Side-chain swaps in a nanobody modelled against a bacterial MerR regulator

The target was a bacterial transcriptional regulator of the MerR family, and the sequence used may represent just one domain of the protein.

Target sequence: MIISEVSEKYGMTQDALRYYERVGLIPPVPRKPNGIRDYDDYSCGWIEFIHCMRKTGVPVEVLVEYVQLYQQGSKTKEIRKELLLAELNRLDERIANLQATRKRLASKIENYDDLEKS

Starting nanobody (VHH): EVQLQESGGGLVQAGGSLRLSCAASGSTFPPLSTGWYRQAPGKQREVVAVIFARGTIAYVDSVKGRFTISRDNAKNTVYLQMNSLKPEDTAVYYCNVRLFPAPPGGEWGKGTLVTVSS

Folding the sequences together gives this model.
């Protein structure tokens, strides 16, 4: 796929896609003989993963570290897992905080008419 | 630019301890992440320990419980405390720092030799 097709498919600007490759958020993208980017299934799989993680709030620097360790091969597998587990724990904390906030809002709405009578 | 200087290597008996230091100097501030790698004779360089950008620390299984990575930000220095050393730990130890948005692969020290005799 060329960059314009990937941009439309994933809802990303072409500048964001170029940025992803430039800063190491995705592995280097293959080029066609004419020099343009050719996003294969491997590249698109990385884009899906990285874009999803970015939307959930995982910092760029964390994902760059993950990609670079991944490119070092299987000897970094355990260290890469530790990195992802730390991010999963941080995500779990955010979910718990959002759930607590939702519960407080739901309770306020449920009791709203009683509060208004005061 | 960042310049890295390792120190603290040497000859030690099995079961002994060494503390490696890596002093960072230059205009770049602060590093994204930092780590220790090692290369035994005839083998590829392998990761030993990493402090990731968000402070998560990870170790390869072969050194867990024996090695401790730490960082002194005031001195721009990273340490590797190596306890219960084994002959298998014999290698040249390299400090690595990653800078964002720095060149891929980061900056490397020149290495310090650790020899563990049986």
């Amino acid at each position: 796929m060329i960059i314009s097709e990937v941009s439309e498919k994933y809802g990303m600007t072409q500048d964001a896609l170029r940025y992803y490759e430039r800063v190491g958020l995705i592995p280097p993208v293959p080029r066609k003989p004419n020099g343009i980017r050719d996003y294969d299934d491997y590249s698109c799989g990385w884009i899906e993963f990285i874009h999803c993680m970015r939307k959930t709030g995982v910092p760029v620097e964390v994902l760059v570290e993950y990609v670079q360790l991944y490119q070092q091969g299987s000897k970094t597998k355990e260290i890469r897992k530790e990195l992802l587990l730390a991010e999963l724990n941080r995500l779990d904390e955010r979910i718990a905080n959002l759930q607590a906030t939702r519960k407080r809002l739901a309770s306020k709405i449920e009791n709203y008419d009683d509060l208004e009578k005061s | 630019e960042v310049q890295l200087q390792e120190s603290g290597g040497g000859l030690v008996q099995a079961g002994g301890s060494l503390r490696l230091s890596c002093a960072a100097s230059g205009s770049t501030f602060p590093p994204l992440s930092t780590g220790w790698y090692r290369q035994a004779p005839g083998k590829q360089r392998e990761v030993v320990a990493v402090i990731f950008a968000r402070g998560t620390i990870a170790y390869v299984d072969s050194v867990k419980g024996r090695f401790t990575i730490s960082r002194d930000n005031a001195k721009n220095t990273v340490y590797l405390q190596m306890n219960s050393l084994k002959p298998e730990d014999t290698a040249v130890y390299y400090c690595n720092v990653r800078l964002f948005p720095a060149p891929p692969g980061g900056e490397w020290g020149k290495g310090t030799l650790v020899t563990v005799s049986s």

The site was almost entirely helical. It took in target Y19, R22 and V23, the loop residue P59, and helical surface from V60 to R90, where nonpolar side chains such as L69, I79 and L83 lay among glutamates and glutamines. Residues are numbered sequentially along each chain, not by an antibody scheme. None of these nanobodies was made or assayed, so all structures and binding effects are predictions.

In the starting model, the nanobody's CDR1 met target E61 and E65, CDR2 reached from P59 to R90, and CDR3 touched V23, V60 and Q68. Its framework also took part, against target Q72, T76, E78, I79 and E82. A script chose the swaps, and each trial was compared with the parent sequence, meaning the best design up to that point.

Trial 1, A58Y+F100L, was strongly disfavored by the calculation. In the parent, A58 of CDR2 sat against target I79 and E82, while F100 of CDR3 covered target V23 and V60. The variant could not be placed reliably, so its contacts were unknown. Tyrosine may have been too bulky for a space occupied by a methyl group, and leucine may have covered the valines less well than a ring, but the two effects could not be separated.

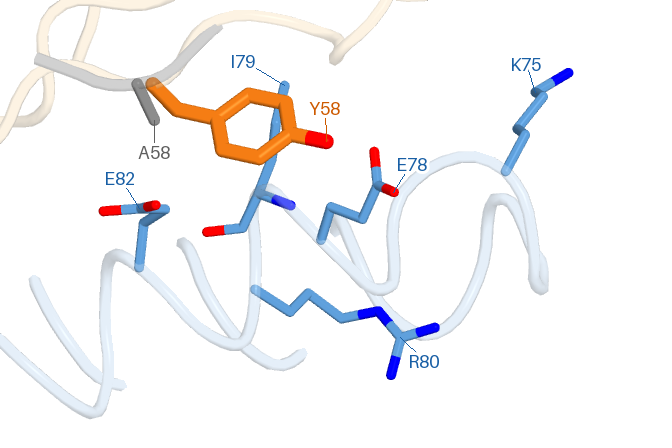
A58Y, laid onto the parent's pose near target K75, E78, I79, R80 and E82, with the old side chain gray, the new one orange and target residues blue. Each close-up shows one of several predicted models, with close polar atoms joined by dashes; the description keeps to bonds found in a majority of the models.

In trial 2, L32F+A58G was predicted to diminish binding. L32 of CDR1 had rested against target E61, and the model found no dependable arrangement for the variant. Phenylalanine brought a larger, stiffer side chain to that contact, while glycine removed the methyl facing I79 and E82 and loosened the backbone. Position 58 had now been made both larger and smaller without benefit, hinting that alanine suited it, though each time another swap was present.

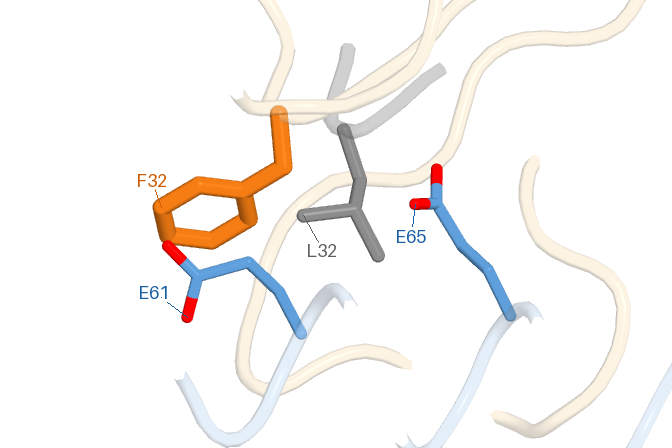
L32F beside target E61 and E65.

T56E+R98Q, trial 3, left predicted binding about the same. At CDR2 position 56, glutamate kept the contact with target A86 and replaced threonine's hydrogen bond to R90 with a salt bridge. In CDR3, glutamine still lay against target Q68 but lacked the hydrogen bond that arginine had made. Elsewhere, binder S33 gained contact with E65, and F100 with V64. The gains and the loss may have cancelled, or these polar bonds may have been worth little in competition with water. The parent was kept.

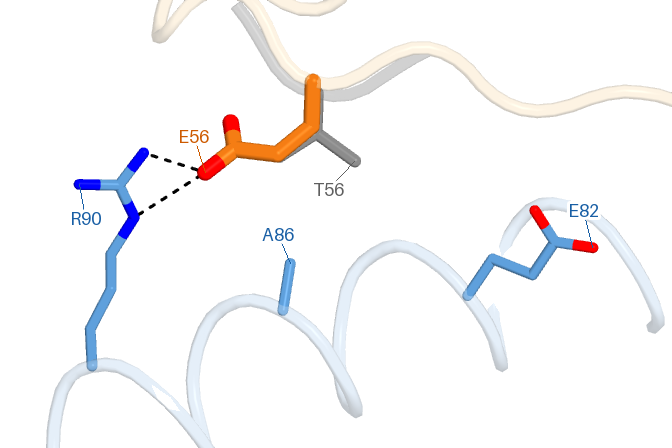
T56E with target E82, A86 and R90.

Trial 4 introduced R54A+G105S, which was far less likely to bind, by the model. R54 of CDR2 had lain along target P59, V62 and R90, formed a salt bridge with E87, and hydrogen-bonded to R90 through its backbone, although its positive charge was close to that of R90. G105 of CDR3 had only grazed Q68. No trustworthy complex emerged. Alanine could supply neither arginine's reach nor its charge, a plausible cause, but replacing the glycine could also have disturbed CDR3.

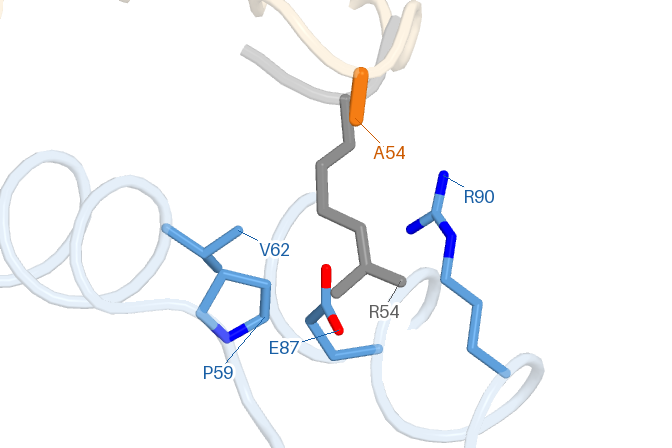
R54A, superimposed on the parent's pose, with target P59, V62, E87 and R90.

The calculation went heavily against S33E+V50A in trial 5. S33 of CDR1 had hydrogen-bonded to target E65, and V50 of CDR2 had touched I79. The variant's position on the target was unresolved. Glutamate would have set a negative charge beside E65, and alanine would have withdrawn nonpolar surface from I79, so either swap could have been costly.

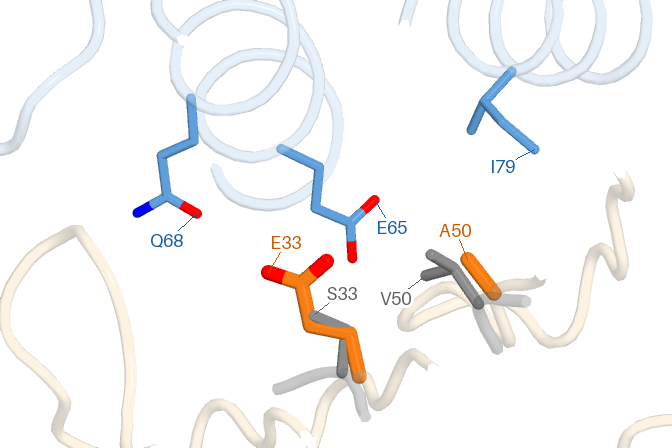
S33E+V50A near target E65, Q68 and I79.

Trial 6, F52W+R54K, underperformed in silico by a wide margin. F52 of CDR2 had occupied the middle of the site, its ring against target E65, L69, I79 and L83. Both swaps preserved the general chemistry, yet the variant had no convincing fit. Tryptophan might have overfilled the space, and lysine, shorter than arginine and without its flat guanidinium group, might have spanned P59, V62 and E87 less well.

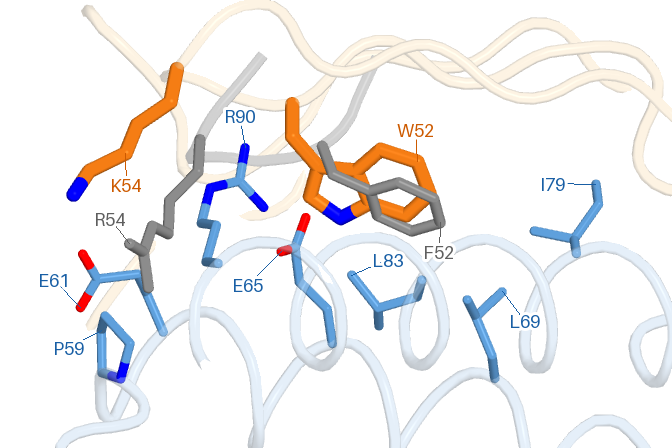
F52W+R54K, overlaid on the parent's pose, among target P59, E61, E65, L69, I79, L83 and R90.

With V50S+F52Y, trial 7 was predicted to destabilize the complex severely. The parent's V50 and F52 both touched target I79, and each swap brought a hydroxyl to this nonpolar patch. Burying a hydroxyl without a hydrogen-bond partner is expensive. That was a reasonable explanation, though the model gave no reliable structure against which to check it.

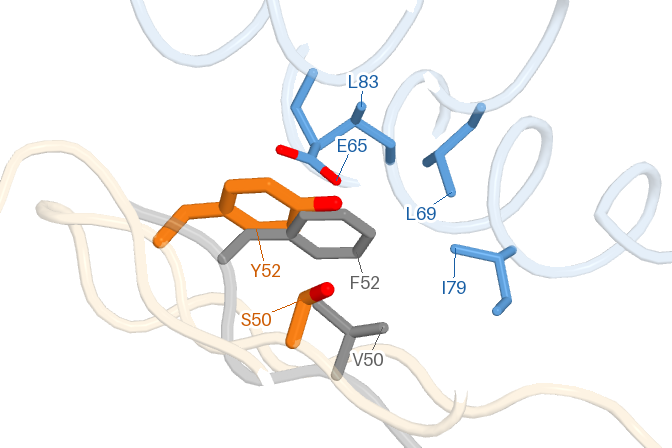
V50S+F52Y with target E65, L69, I79 and L83.

Trial 8, P31I+P104K, was favored by the calculation. Position 31 in CDR1 had no persistent target contact before or after, and lysine at CDR3 position 104 lost proline's faint touch on Q68. The new interaction was a backbone hydrogen bond from binder A102 to target Q68. Removing the prolines may have let the loops settle differently, and the added positive charge may have suited an acidic surface, but neither swap could be credited alone. Both passed into the parent sequence.

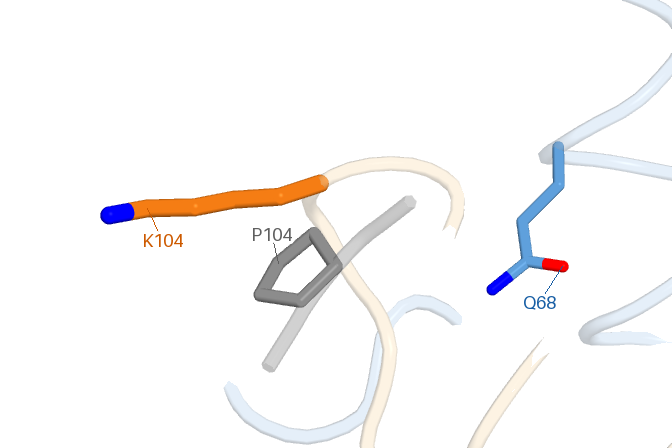
P104K and target Q68.

In trial 9, S33D+T56I was predicted to diminish binding sharply. The parent's S33 hydrogen-bonded to target E65, while T56 touched A86 and hydrogen-bonded to R90. The variant did not settle into a credible complex. Aspartate, like glutamate in trial 5, would have put an acid next to E65, and isoleucine had no polar group to offer R90. Charge repulsion fitted both trials at position 33, although neither tested it alone.

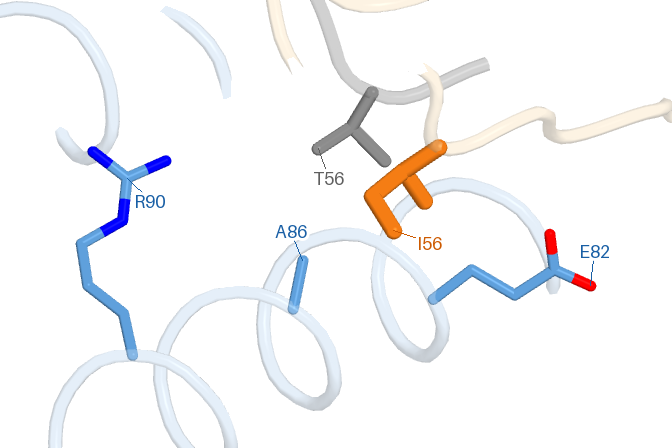
T56I near target E82, A86 and R90.

R54E+T56E fell far behind the parent in silico in trial 10, and its binding geometry remained uncertain. Glutamate at 54 might have paired with target R90, but it also gave up the salt bridge to E87 and put a like charge near that residue. T56E, which replaced the hydrogen-bonding threonine, had been tolerated alongside R98Q in trial 3. Suspicion therefore fell more on the loss of R54, or on the paired acids facing a surface that already carried E82 and E87.

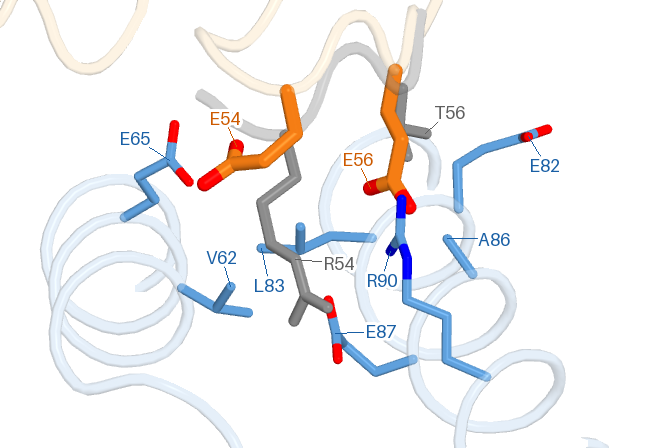
R54E+T56E, set onto the parent's pose, with target V62, E65, E82, L83, A86, E87 and R90.

Trial 11, I57L+P101G, was predicted to boost binding. CDR2 position 57 made no lasting target contact as either residue, and glycine at CDR3 position 101 gave up proline's contact with target V23. Binder S33 now leaned against E65 without hydrogen-bonding to it, and the A102 backbone bond to Q68 disappeared. These contacts did not explain the improvement, which may have come from loop shape. The variant became the parent sequence.

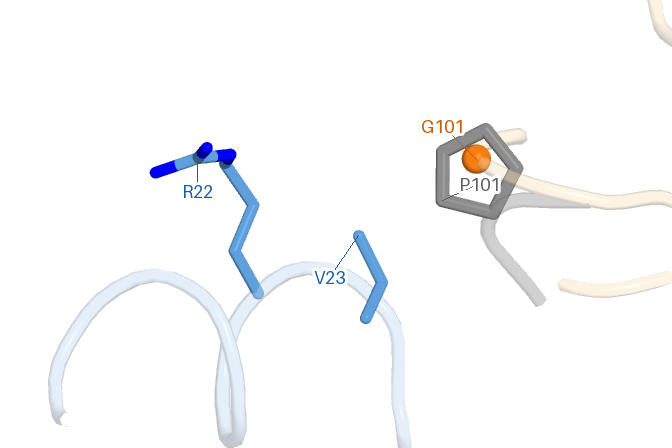
P101G beside target R22 and V23.

F52R+A53H, in trial 12, was much less likely to bind, by the model, and could not be positioned with any certainty. Arginine might have reached target E65, but it would have brought a charge to L69, I79 and L83, where the phenyl ring had been. A53 of CDR2 had hydrogen-bonded to E65 through its backbone, and a bulky histidine could have hindered that close approach.

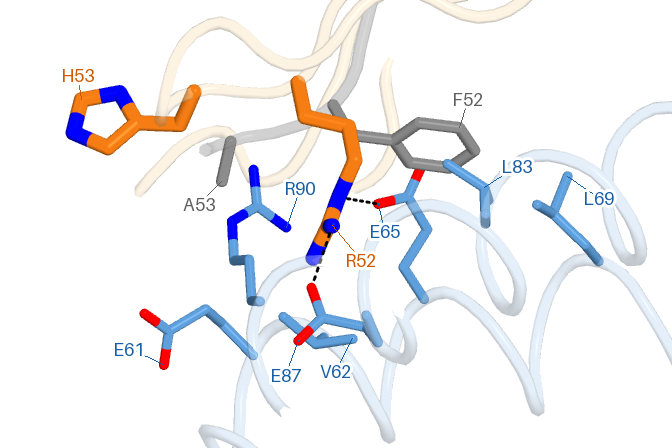
F52R+A53H among target E61, V62, E65, L69, L83, E87 and R90.

Trial 13 combined S33L+R98I and was predicted to stabilize the complex. Serine at 33 had only touched target E65, whereas leucine kept that contact, added a backbone hydrogen bond to it and reached L69. Isoleucine at 98 lost arginine's hydrogen bond to Q68 but stayed against that residue and also reached L69. Both new side chains thus met the same target leucine, suggesting that nonpolar cover there was worth more than the lost polar bond. Their separate shares were unknown, and both were carried forward.

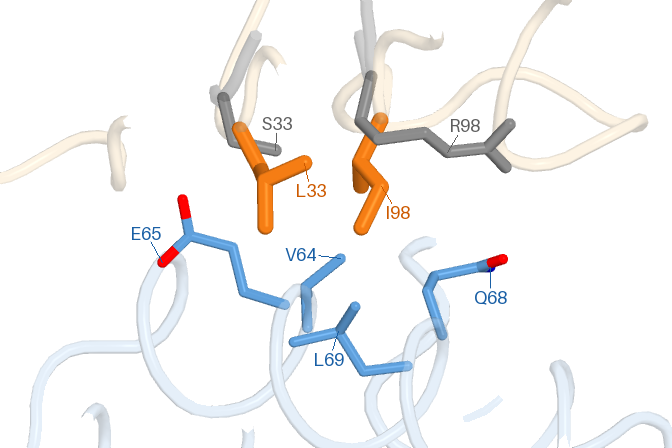
S33L+R98I with target V64, E65, Q68 and L69.

In trial 14, L32V+L33M was strongly disfavored by the calculation. The parent's L32 by now touched target E61, V64 and E65, and the shorter valine no longer reached V64. Methionine at 33 kept the contacts with E65 and L69 but not the backbone hydrogen bond to E65. Both positions stayed nonpolar, so the large drop suggested that CDR1 depended on side-chain length and shape as well.

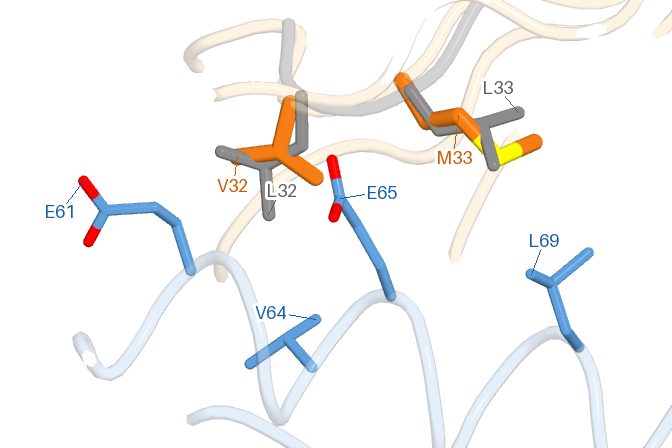
L32V+L33M against target E61, V64, E65 and L69.

The calculation barely distinguished trial 15, A102S+G106S, from the parent. Neither CDR3 position had been in steady contact with the target. S102 stayed clear, and S106 only brushed target Q68 and Q72, apparently too lightly to matter. The swaps were not kept.

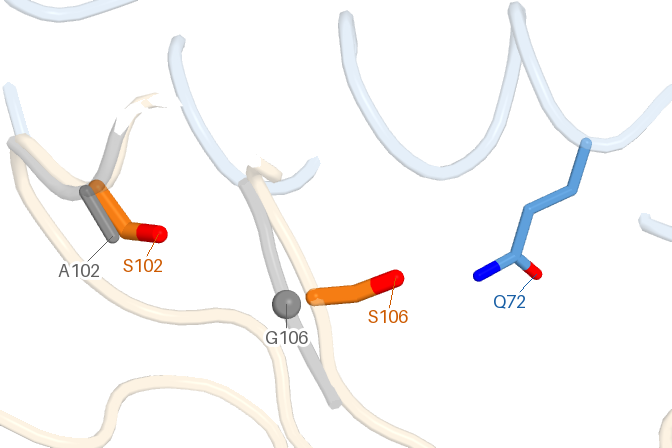
A102S+G106S with target Q72.

Trial 16, P30R+G106S, also made no appreciable difference to predicted binding. P30 of CDR1 had made no regular contact, while arginine lay against target E61 and formed a salt bridge with it. S106 again skimmed Q68 and Q72, and framework E46 gained contact with target K75. As in trial 3, a new salt bridge came with no net gain, perhaps because it was exposed to water. The parent stood.

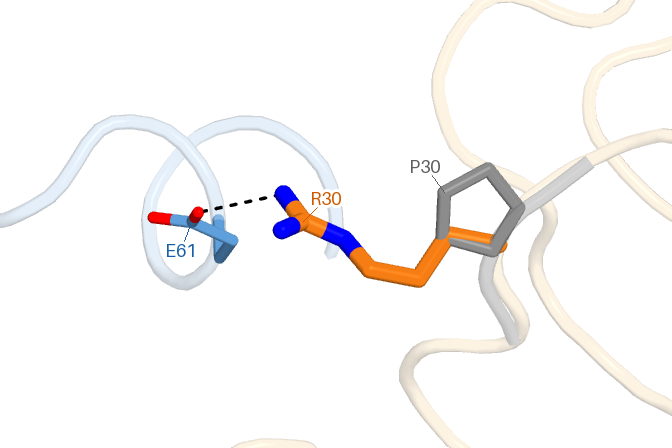
P30R next to target E61.

The best design overall came from trial 13 and carried P31I+S33L+I57L+R98I+P101G+P104K. It far outperformed the starting nanobody in silico, although its modelled interface was only moderately confident.

Final nanobody: EVQLQESGGGLVQAGGSLRLSCAASGSTFPILLTGWYRQAPGKQREVVAVIFARGTLAYVDSVKGRFTISRDNAKNTVYLQMNSLKPEDTAVYYCNVILFGAPKGGEWGKGTLVTVSS

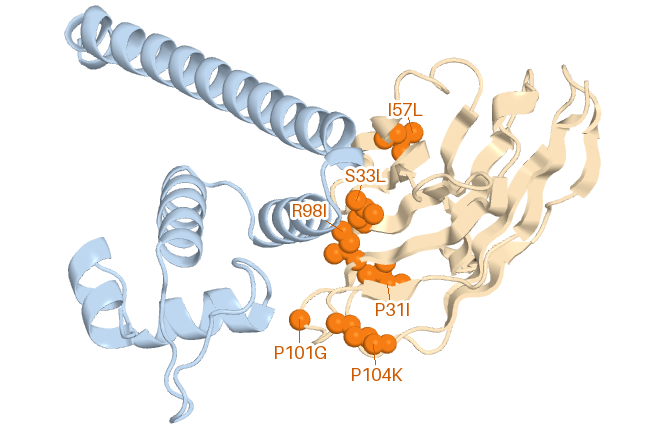
The whole final complex, with the target pale blue, the binder pale orange and side chains that differ from the start shown as orange spheres.

For this target, the predictions favored nonpolar side chains of well-matched size over the helical face. That meant binder F52 against target L69, I79 and L83, V50 against I79, L33 and I98 meeting at L69, L32 reaching V64, and F100 over target V23, V60 and V64. They also favored keeping R54, with its long contact surface and salt bridge to E87, and small residues at 53 and 58, with the backbones of 33 and 53 bonding to E65. The framework completed the modelled interface: binder V47 and V60 touched I79, K64 paired with E82, and Y37 joined CDR3's N96 in hydrogen-bonding to Q72.

The predictions went against variants with an acid at 33, a smaller or polar residue at 50, or any of the tried replacements for L32, F52, R54 or A58, even conservative ones. Extra salt bridges from 30 or 56 brought no evident gain, whereas both pairs of swaps that removed prolines at 31, 101 or 104 were favored. Since every trial changed two residues, these preferences remain inferences about the individual positions.